The starting design is a nanobody modelled against a carrier domain-containing protein from Burkholderiaceae. It sits with CDR1 and CDR2 on a helical face of the target, while CDR3 and part of the framework meet the neighboring loops. All structures and binding outcomes described here are computed predictions, not measurements.

Target sequence: MKADLRSIISETACLDVPVASLSDTDDLYAVGLSSLGTIRVMLAIEEALGIEIPAELITFDLFQSIESLARMLASLKQDRRTECAPFAAMQRRE

Starting design: EVQLVESGGGLVQPGGSLRLSCAASGFTFNFHMMSWVRQAPGKGLEWVAVITGLIDDTDYVDSVKGRFTISRDNAKKSLYLQMNSLRAEDTAVYYCARVRSRGSGFGNLEIVVRGQGTLVTVSS

Predicted structure:
Amino acid sequence: MKADLRSIISETACLDVPVASLSDTDDLYAVGLSSLGTIRVMLAIEEALGIEIPAELITFDLFQSIESLARMLASLKQDRRTECAPFAAMQRRE
Amino acid sequence: EVQLVESGGGLVQPGGSLRLSCAASGFTFNFHMMSWVRQAPGKGLEWVAVITGLIDDTDYVDSVKGRFTISRDNAKKSLYLQMNSLRAEDTAVYYCARVRSRGSGFGNLEIVVRGQGTLVTVSS
């Protein structure tokens, strides 16, 4: 999970430093994460998950670090099992 | 160039097992949802299984639940389908696909890219 998340951030967030130089808890805003960067990261995450992230989870603190993003993803994995439409519901009825 | 190349199909007896593989290239594999779809002779496409990026959440069509397992290896840019307890009704061409959701969740998936397929025949 975190390795894939680091890959997304590296390709989309346009940080001032390489993501490889960051610990999981380093402040992403301090290294150049902008408003546009947060949008790009969020859209890439939503594409990978096939969902829209709930608006109540999209806070300033969410994008603080790789760790905060990873915690949000872990919570979505649990919630996804209880809320998402099952795959079979997309089958043609006939 | 975006490519998906399936392998591992063949002839197997009922109750047998096969493992399908898909090699992906030309796109950022780990950023995308992936799926197996199949087409039985003379029939339309049927969704078999889906797996997300990031958290590797999965789902299956009811007829294969408990028998098939979708998985991915992002380092190898590979998608897999382990098929156990195979039945004659599983006979089909199996396609590896990059997919996306047009809504939220697995209820409205769209194929973005599909491979050429690998034939699985389950027969005595």

Residues are numbered sequentially along each chain, not by an antibody scheme. In CDR2, the binder's Leu54 nestles into a largely hydrophobic patch formed by the target's Asp4, Leu5, Ile8, Ile45, Ala48, Leu49 and Leu73. In CDR1, Asn30 hydrogen-bonds to target Asp4, and Phe31 lies along the same helix. The binder's Trp47, Val50, Asp59, Phe106 and Leu109 gather around target Phe87. Each step mutates the running best, initially this design.

## Step 1: positions 31, 103 and 107

Tyrosine in place of Phe31, arginine in place of Gly103 and serine in place of Gly107 are together computed to be strongly unfavorable. Phe31 rests against target Ser7, Ile8 and Glu11, whereas both glycines only graze the target. The variant has no reliable pose, so its contacts cannot show which mutation is responsible.

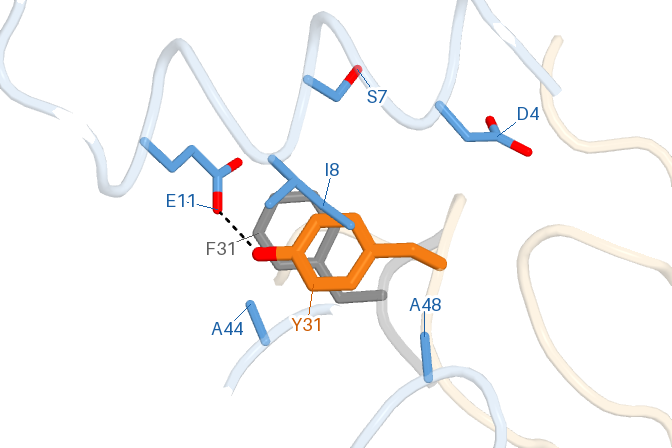
Tyrosine in place of Phe31 near target Ser7, Ile8 and Glu11, with the old side chain gray, the new one orange and target residues blue. Here and below, any dashes link polar atoms that lie close in one sampled model; a bond that most other predictions lack is treated as absent in the text.

## Step 2: positions 31 and 101

A variant with tyrosine in place of Phe31 and arginine in place of Ser101 scores far below the running best. Ser101 hydrogen-bonds to the backbone of target Gly50, a close approach that may not suit a long arginine. The new complex is too uncertain to interpret. Tyrosine at 31 is common to both steps so far, but neither isolates it.

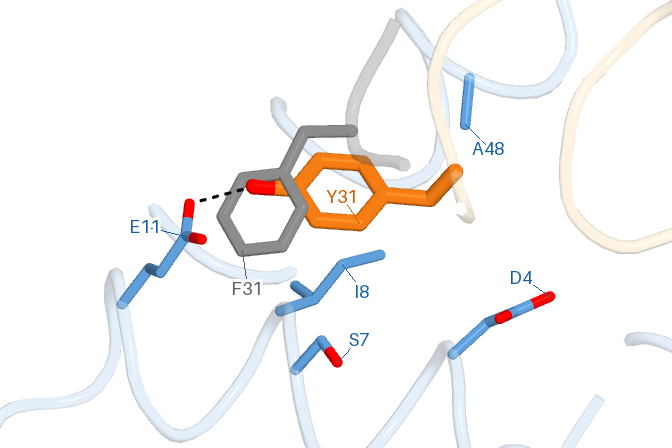
Tyrosine in place of Phe31, with target Asp4, Ser7, Ile8, Glu11 and Ala48.

## Step 3: positions 100, 104 and 109

Glycine in place of Arg100, arginine in place of Ser104 and aspartate in place of Leu109 are predicted to weaken binding greatly. The first two original residues make only marginal contact, but Leu109 lies against target Phe87 and Met90. A carboxylate is plausibly a poor partner for those nonpolar side chains, although no dependable pose is available to confirm this.

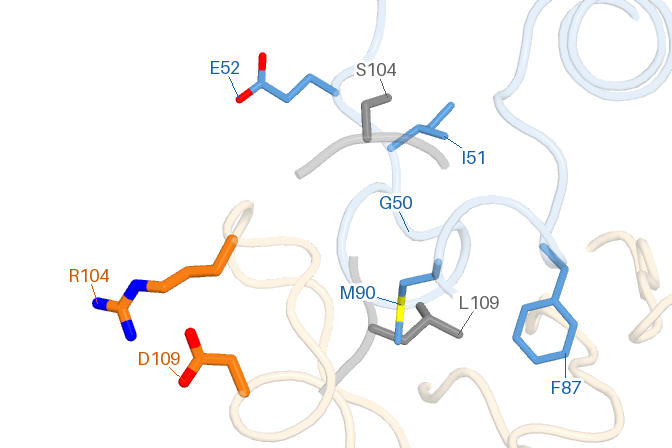
Arginine in place of Ser104 and aspartate in place of Leu109, laid onto the earlier pose near target Gly50, Glu52, Phe87 and Met90.

## Step 4: positions 52 and 100

The calculation heavily disfavors phenylalanine in place of Thr52 combined with histidine in place of Arg100. Thr52 sits against target Leu49, and Arg100 just reaches target Glu47. The variant cannot be placed with confidence. An aromatic ring may crowd CDR2, though losing the arginine could also matter.

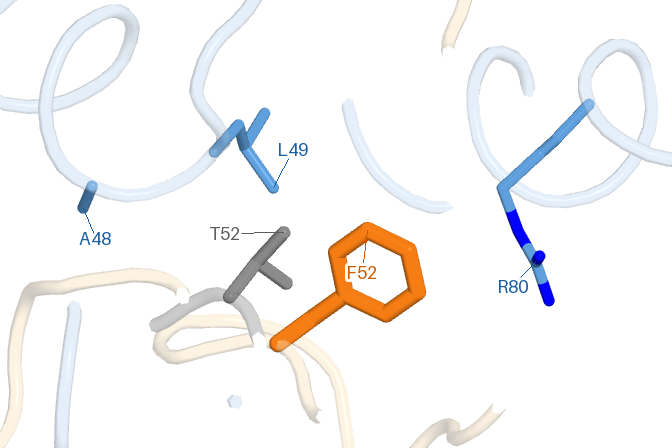
Phenylalanine in place of Thr52, beside target Ala48, Leu49 and Arg80.

## Step 5: position 53

Alanine in place of Gly53 is predicted to strengthen binding. The backbone hydrogen bond to target Ala48 persists, and the alanine now also packs against that residue. Its methyl group probably fills a small gap and may stiffen the loop. This apparently outweighs lost contacts between binder Met33 and target Leu49 and between binder Ile55 and target Leu73. The variant becomes the running best.

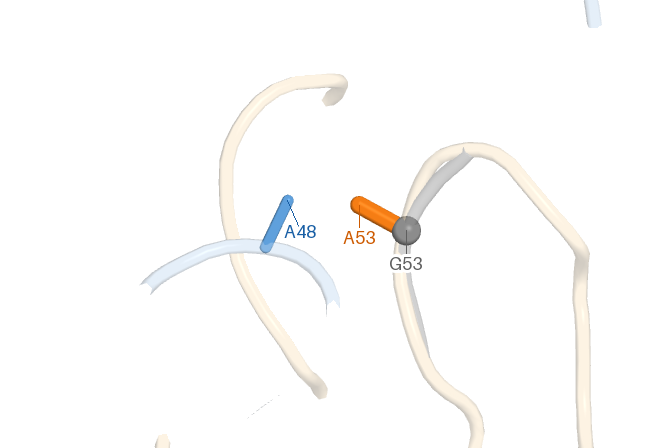
Alanine in place of Gly53, next to target Ala48.

## Step 6: position 28

With tyrosine in place of Thr28, the design scores below the running best. The threonine has no consistent contact with the target, while the tyrosine reaches target Glu11 and leans on it without a hydrogen bond. This added contact does not explain the decline, and the mutation is set aside.

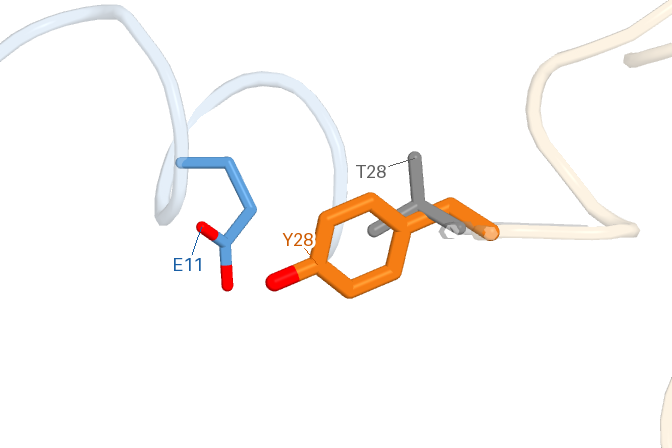
Tyrosine in place of Thr28, next to target Glu11.

## Step 7: positions 35, 55 and 106

The variant carrying leucine in place of Ser35, valine in place of Ile55 and tryptophan in place of Phe106 is predicted to bind much more weakly. In the running best, Ile55 contacts target Leu49 and Lys77, Phe106 contacts target Arg80 and Phe87, and Ser35 skims that same phenylalanine. Extra bulk around target Phe87 or a shorter reach at 55 could be costly, but the variant's placement is too doubtful to tell.

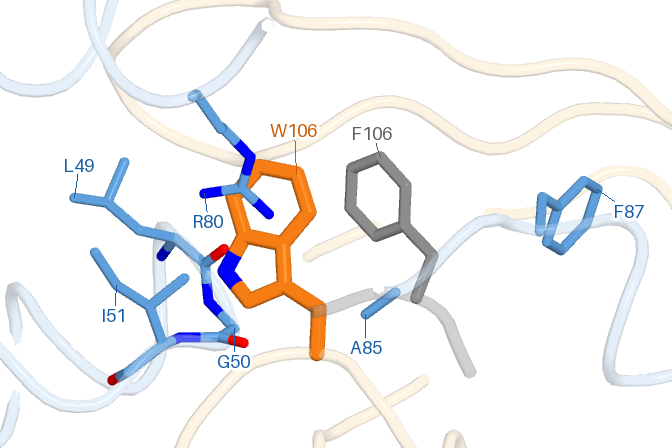
Tryptophan in place of Phe106, laid onto the earlier pose near target Leu49, Arg80 and Phe87.

## Step 8: position 30

Arginine in place of Asn30 is computed to be highly unfavorable. Asn30 hydrogen-bonds to target Asp4. Although arginine could in principle pair with that aspartate, no credible pose emerges, which suggests that side-chain length and geometry matter more here than opposite charge.

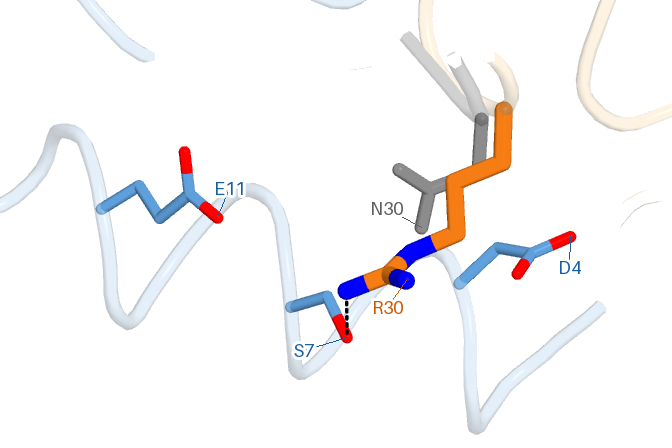
Arginine in place of Asn30, with target Asp4, Ser7 and Glu11.

## Step 9: position 101

Leucine in place of Ser101 is sharply disfavored by the calculation. The serine fits closely against target Gly50, and the leucine variant has no well-defined pose. Together with the arginine in step 2, this hints that the position has little room for a large side chain.

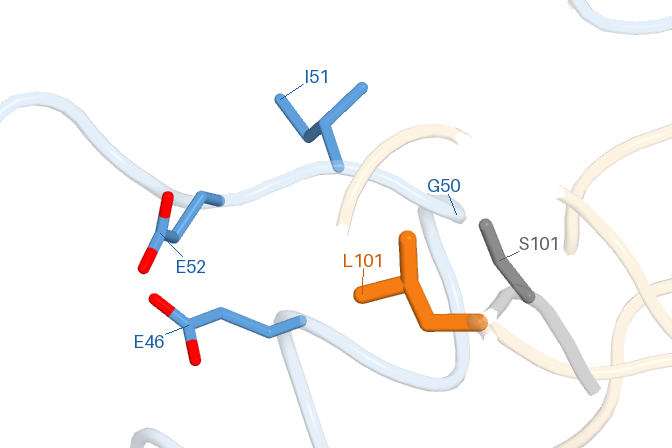
Leucine in place of Ser101, near target Glu46, Gly50, Ile51 and Glu52.

## Step 10: position 54

Tryptophan in place of Leu54 scores far below the running best. The leucine fits among target Leu5, Ile8, Ile45, Leu49 and Leu73, and with tryptophan the docking becomes uncertain. The rigid indole is hydrophobic too, but is probably too large for this pocket.

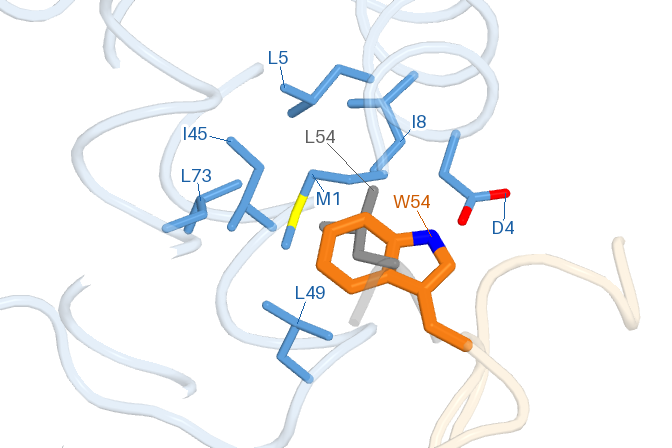
Tryptophan in place of Leu54, with target Leu5, Ile8, Ile45, Leu49 and Leu73.

## Step 11: positions 28 and 31

With tyrosine in place of Thr28 and histidine in place of Phe31, the nanobody is predicted to bind more tightly. His31 preserves the ring packing against target Ser7, Ile8 and Glu11 and adds a hydrogen bond to that serine. Tyr28, replacing a threonine with no stable contact, both touches and hydrogen-bonds to target Glu11. The binder's Asn30 also gains packing against target Asp4.

Because Tyr28 alone is disfavored in step 6, the benefit likely comes from His31 or from the pair acting together. Both mutations are carried forward.

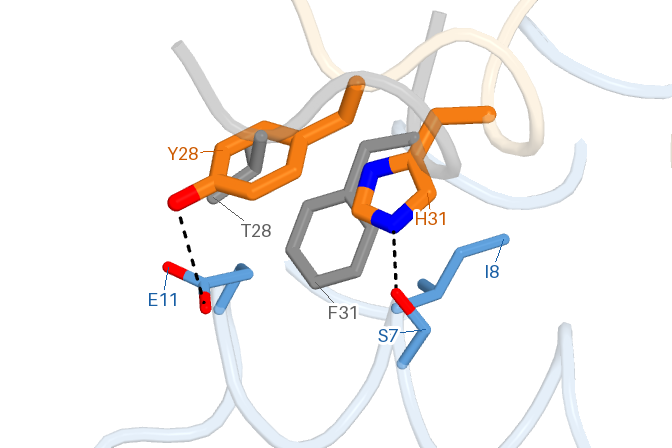
Histidine in place of Phe31 and tyrosine in place of Thr28, with target Ser7, Ile8 and Glu11.

## Step 12: positions 32, 102 and 106

Tyrosine in place of His32, glycine in place of Arg102 and arginine in place of Phe106 are jointly favored by the calculation. Phe106, which by this stage only brushes target Leu49, gives way to an arginine that lies along target Gly50, Ile51 and Phe87. Arg106 also hydrogen-bonds to the backbone of target Leu49 and pairs its own backbone with that of target Gly50. Arginine's long aliphatic stem and polar tip seem suited to this mix of nonpolar surface and exposed backbone.

Tyr32 turns a glancing contact with target Glu47 into packing, and position 102 contributes little contact either way. Binder Met33, Val50 and Thr52 gain packing, while binder Ser104 and Gly105 lose hydrogen bonds to the target's backbone. No single mutation can be credited, and all three enter the running best.

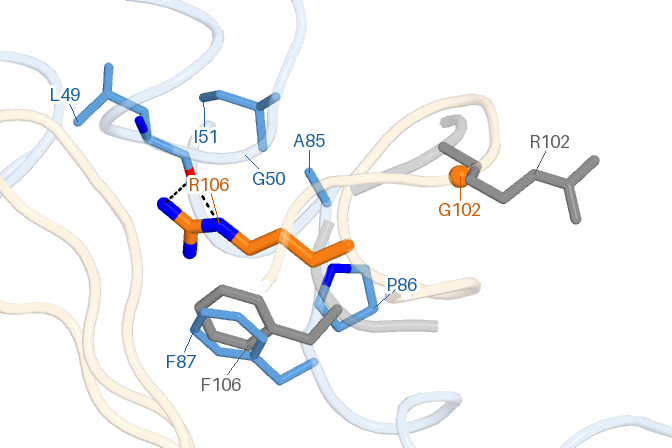
Arginine in place of Phe106 and glycine in place of Arg102, with the old binder laid onto the new pose near target Leu49, Gly50, Ile51 and Phe87.

## Step 13: positions 30, 54 and 58

Glycine in place of Asn30, isoleucine in place of Leu54 and lysine in place of Thr58 are predicted to weaken binding. Gly30 gives up the hydrogen bond to target Asp4, Ile54 retains only target Ile8 and Ala48 as partners, and Lys58 loses a faint contact with target Phe87. Binder Trp47 gains packing and Val50 loses some. Isoleucine's earlier branching may keep it from filling the pocket, though its effect is not isolated.

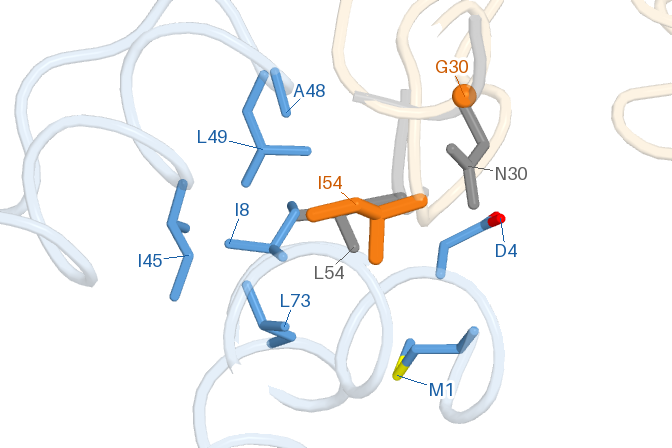
Isoleucine in place of Leu54 and glycine in place of Asn30, with target Asp4, Ile8, Ala48 and Leu49.

## Step 14: position 52

Leucine in place of Thr52 is computed to be unfavorable. Both side chains contact target Leu49 and Phe87, but in the variant binder Met33 loses its contact with target Leu49. As with phenylalanine in step 4, added bulk may disturb the neighboring packing.

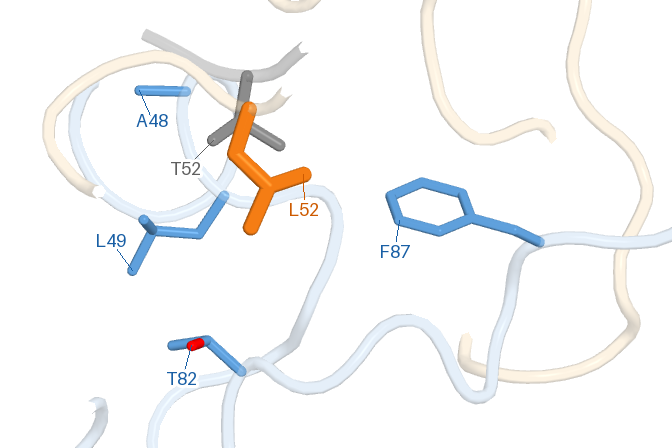
Leucine in place of Thr52, near target Ala48, Leu49 and Phe87.

## Step 15: positions 30, 54 and 106

A design with lysine in place of Asn30, histidine in place of Leu54 and valine in place of Arg106 is predicted to bind far more weakly. The original residues engage target Asp4, the hydrophobic pocket and the backbone around target Gly50, respectively. No trustworthy pose results. A longer side chain at 30, a polar ring at 54 and a short nonpolar group at 106 could each contribute.

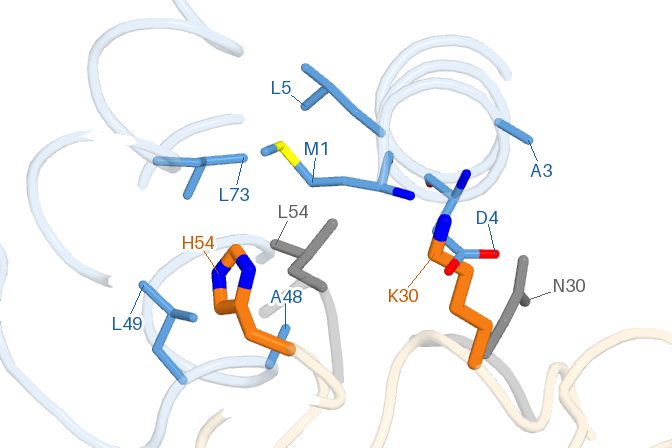
Histidine in place of Leu54 and lysine in place of Asn30, laid onto the earlier pose near target Asp4, Leu5, Leu49 and Leu73.

## Step 16: position 99

Phenylalanine in place of Val99 is strongly disfavored by the calculation. The valine makes only fleeting contact with target Glu47, and the variant lacks a reliable pose, so interface contacts do not explain the result. The larger ring might distort the base of CDR3.

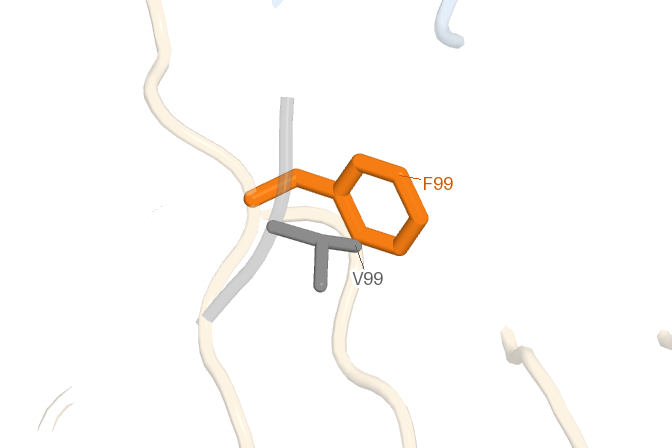
Phenylalanine in place of Val99, laid onto the earlier pose, with no target residue close enough to be drawn.

## Step 17: positions 57 and 109

Tyrosine in place of Asp57 with isoleucine in place of Leu109 scores far below the running best. Asp57 hardly reaches target Phe87, whereas Tyr57 hydrogen-bonds to the backbone of target Leu76 and rests on target Arg80. Position 109 switches from target Met90 to Phe87, and binder Met33 loses contact with target Leu49. These exchanges do not readily account for so large a drop.

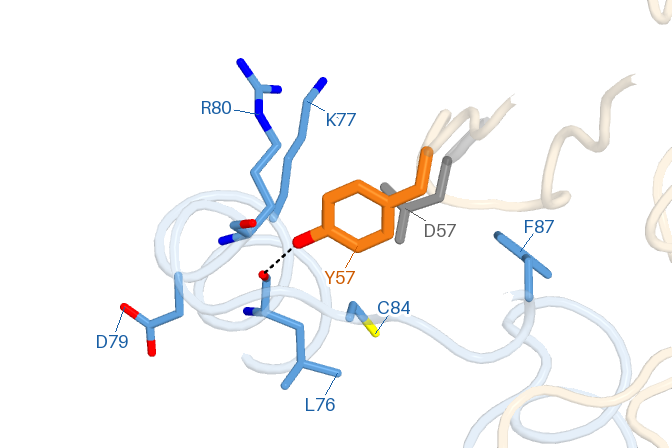
Tyrosine in place of Asp57, with target Leu76, Lys77, Arg80 and Phe87.

## The final design

The best design overall comes from step 12. It differs from the start by Tyr28, His31, Tyr32, Ala53, Gly102 and Arg106, scores far above it, and has a confidently predicted interface.

Final design: EVQLVESGGGLVQPGGSLRLSCAASGFYFNHYMMSWVRQAPGKGLEWVAVITALIDDTDYVDSVKGRFTISRDNAKKSLYLQMNSLRAEDTAVYYCARVRSGGSGRGNLEIVVRGQGTLVTVSS

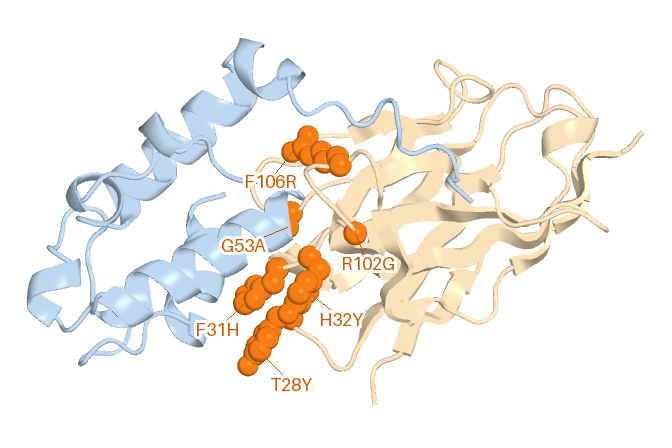
The whole final complex, with the target pale blue, the binder pale orange and the side chains that differ from the start as orange spheres.

## What the target wants from a binder

The predictions favor a closely fitted CDR2. Binder Leu54 fills the hydrophobic pocket between the target's helices, flanked by nonpolar Ile55, compact Thr52 and an alanine at 53 that adds packing while keeping its backbone hydrogen bond. In CDR1 they favor hydrogen-bonding side chains: Asn30 for target Asp4, and His31 together with Tyr28 for target Ser7 and Glu11. Arg106, favored in combination with Tyr32 and Gly102, engages the target's backbone at Leu49 and Gly50, while binder Trp47, Val50 and Leu109 supply nonpolar surface for the target's Phe87 and Met90 region.

Single mutations argue against bulkier side chains at binder positions 52, 54, 99 and 101, and against arginine at 30. Combined mutations cast less certain doubt on tyrosine at 31, isoleucine or histidine at 54, and aspartate at 109. Overall, the calculation favors preserving the hydrophobic fit at the center and adding well-placed hydrogen bonds around it, although an extra contact alone does not ensure a better prediction.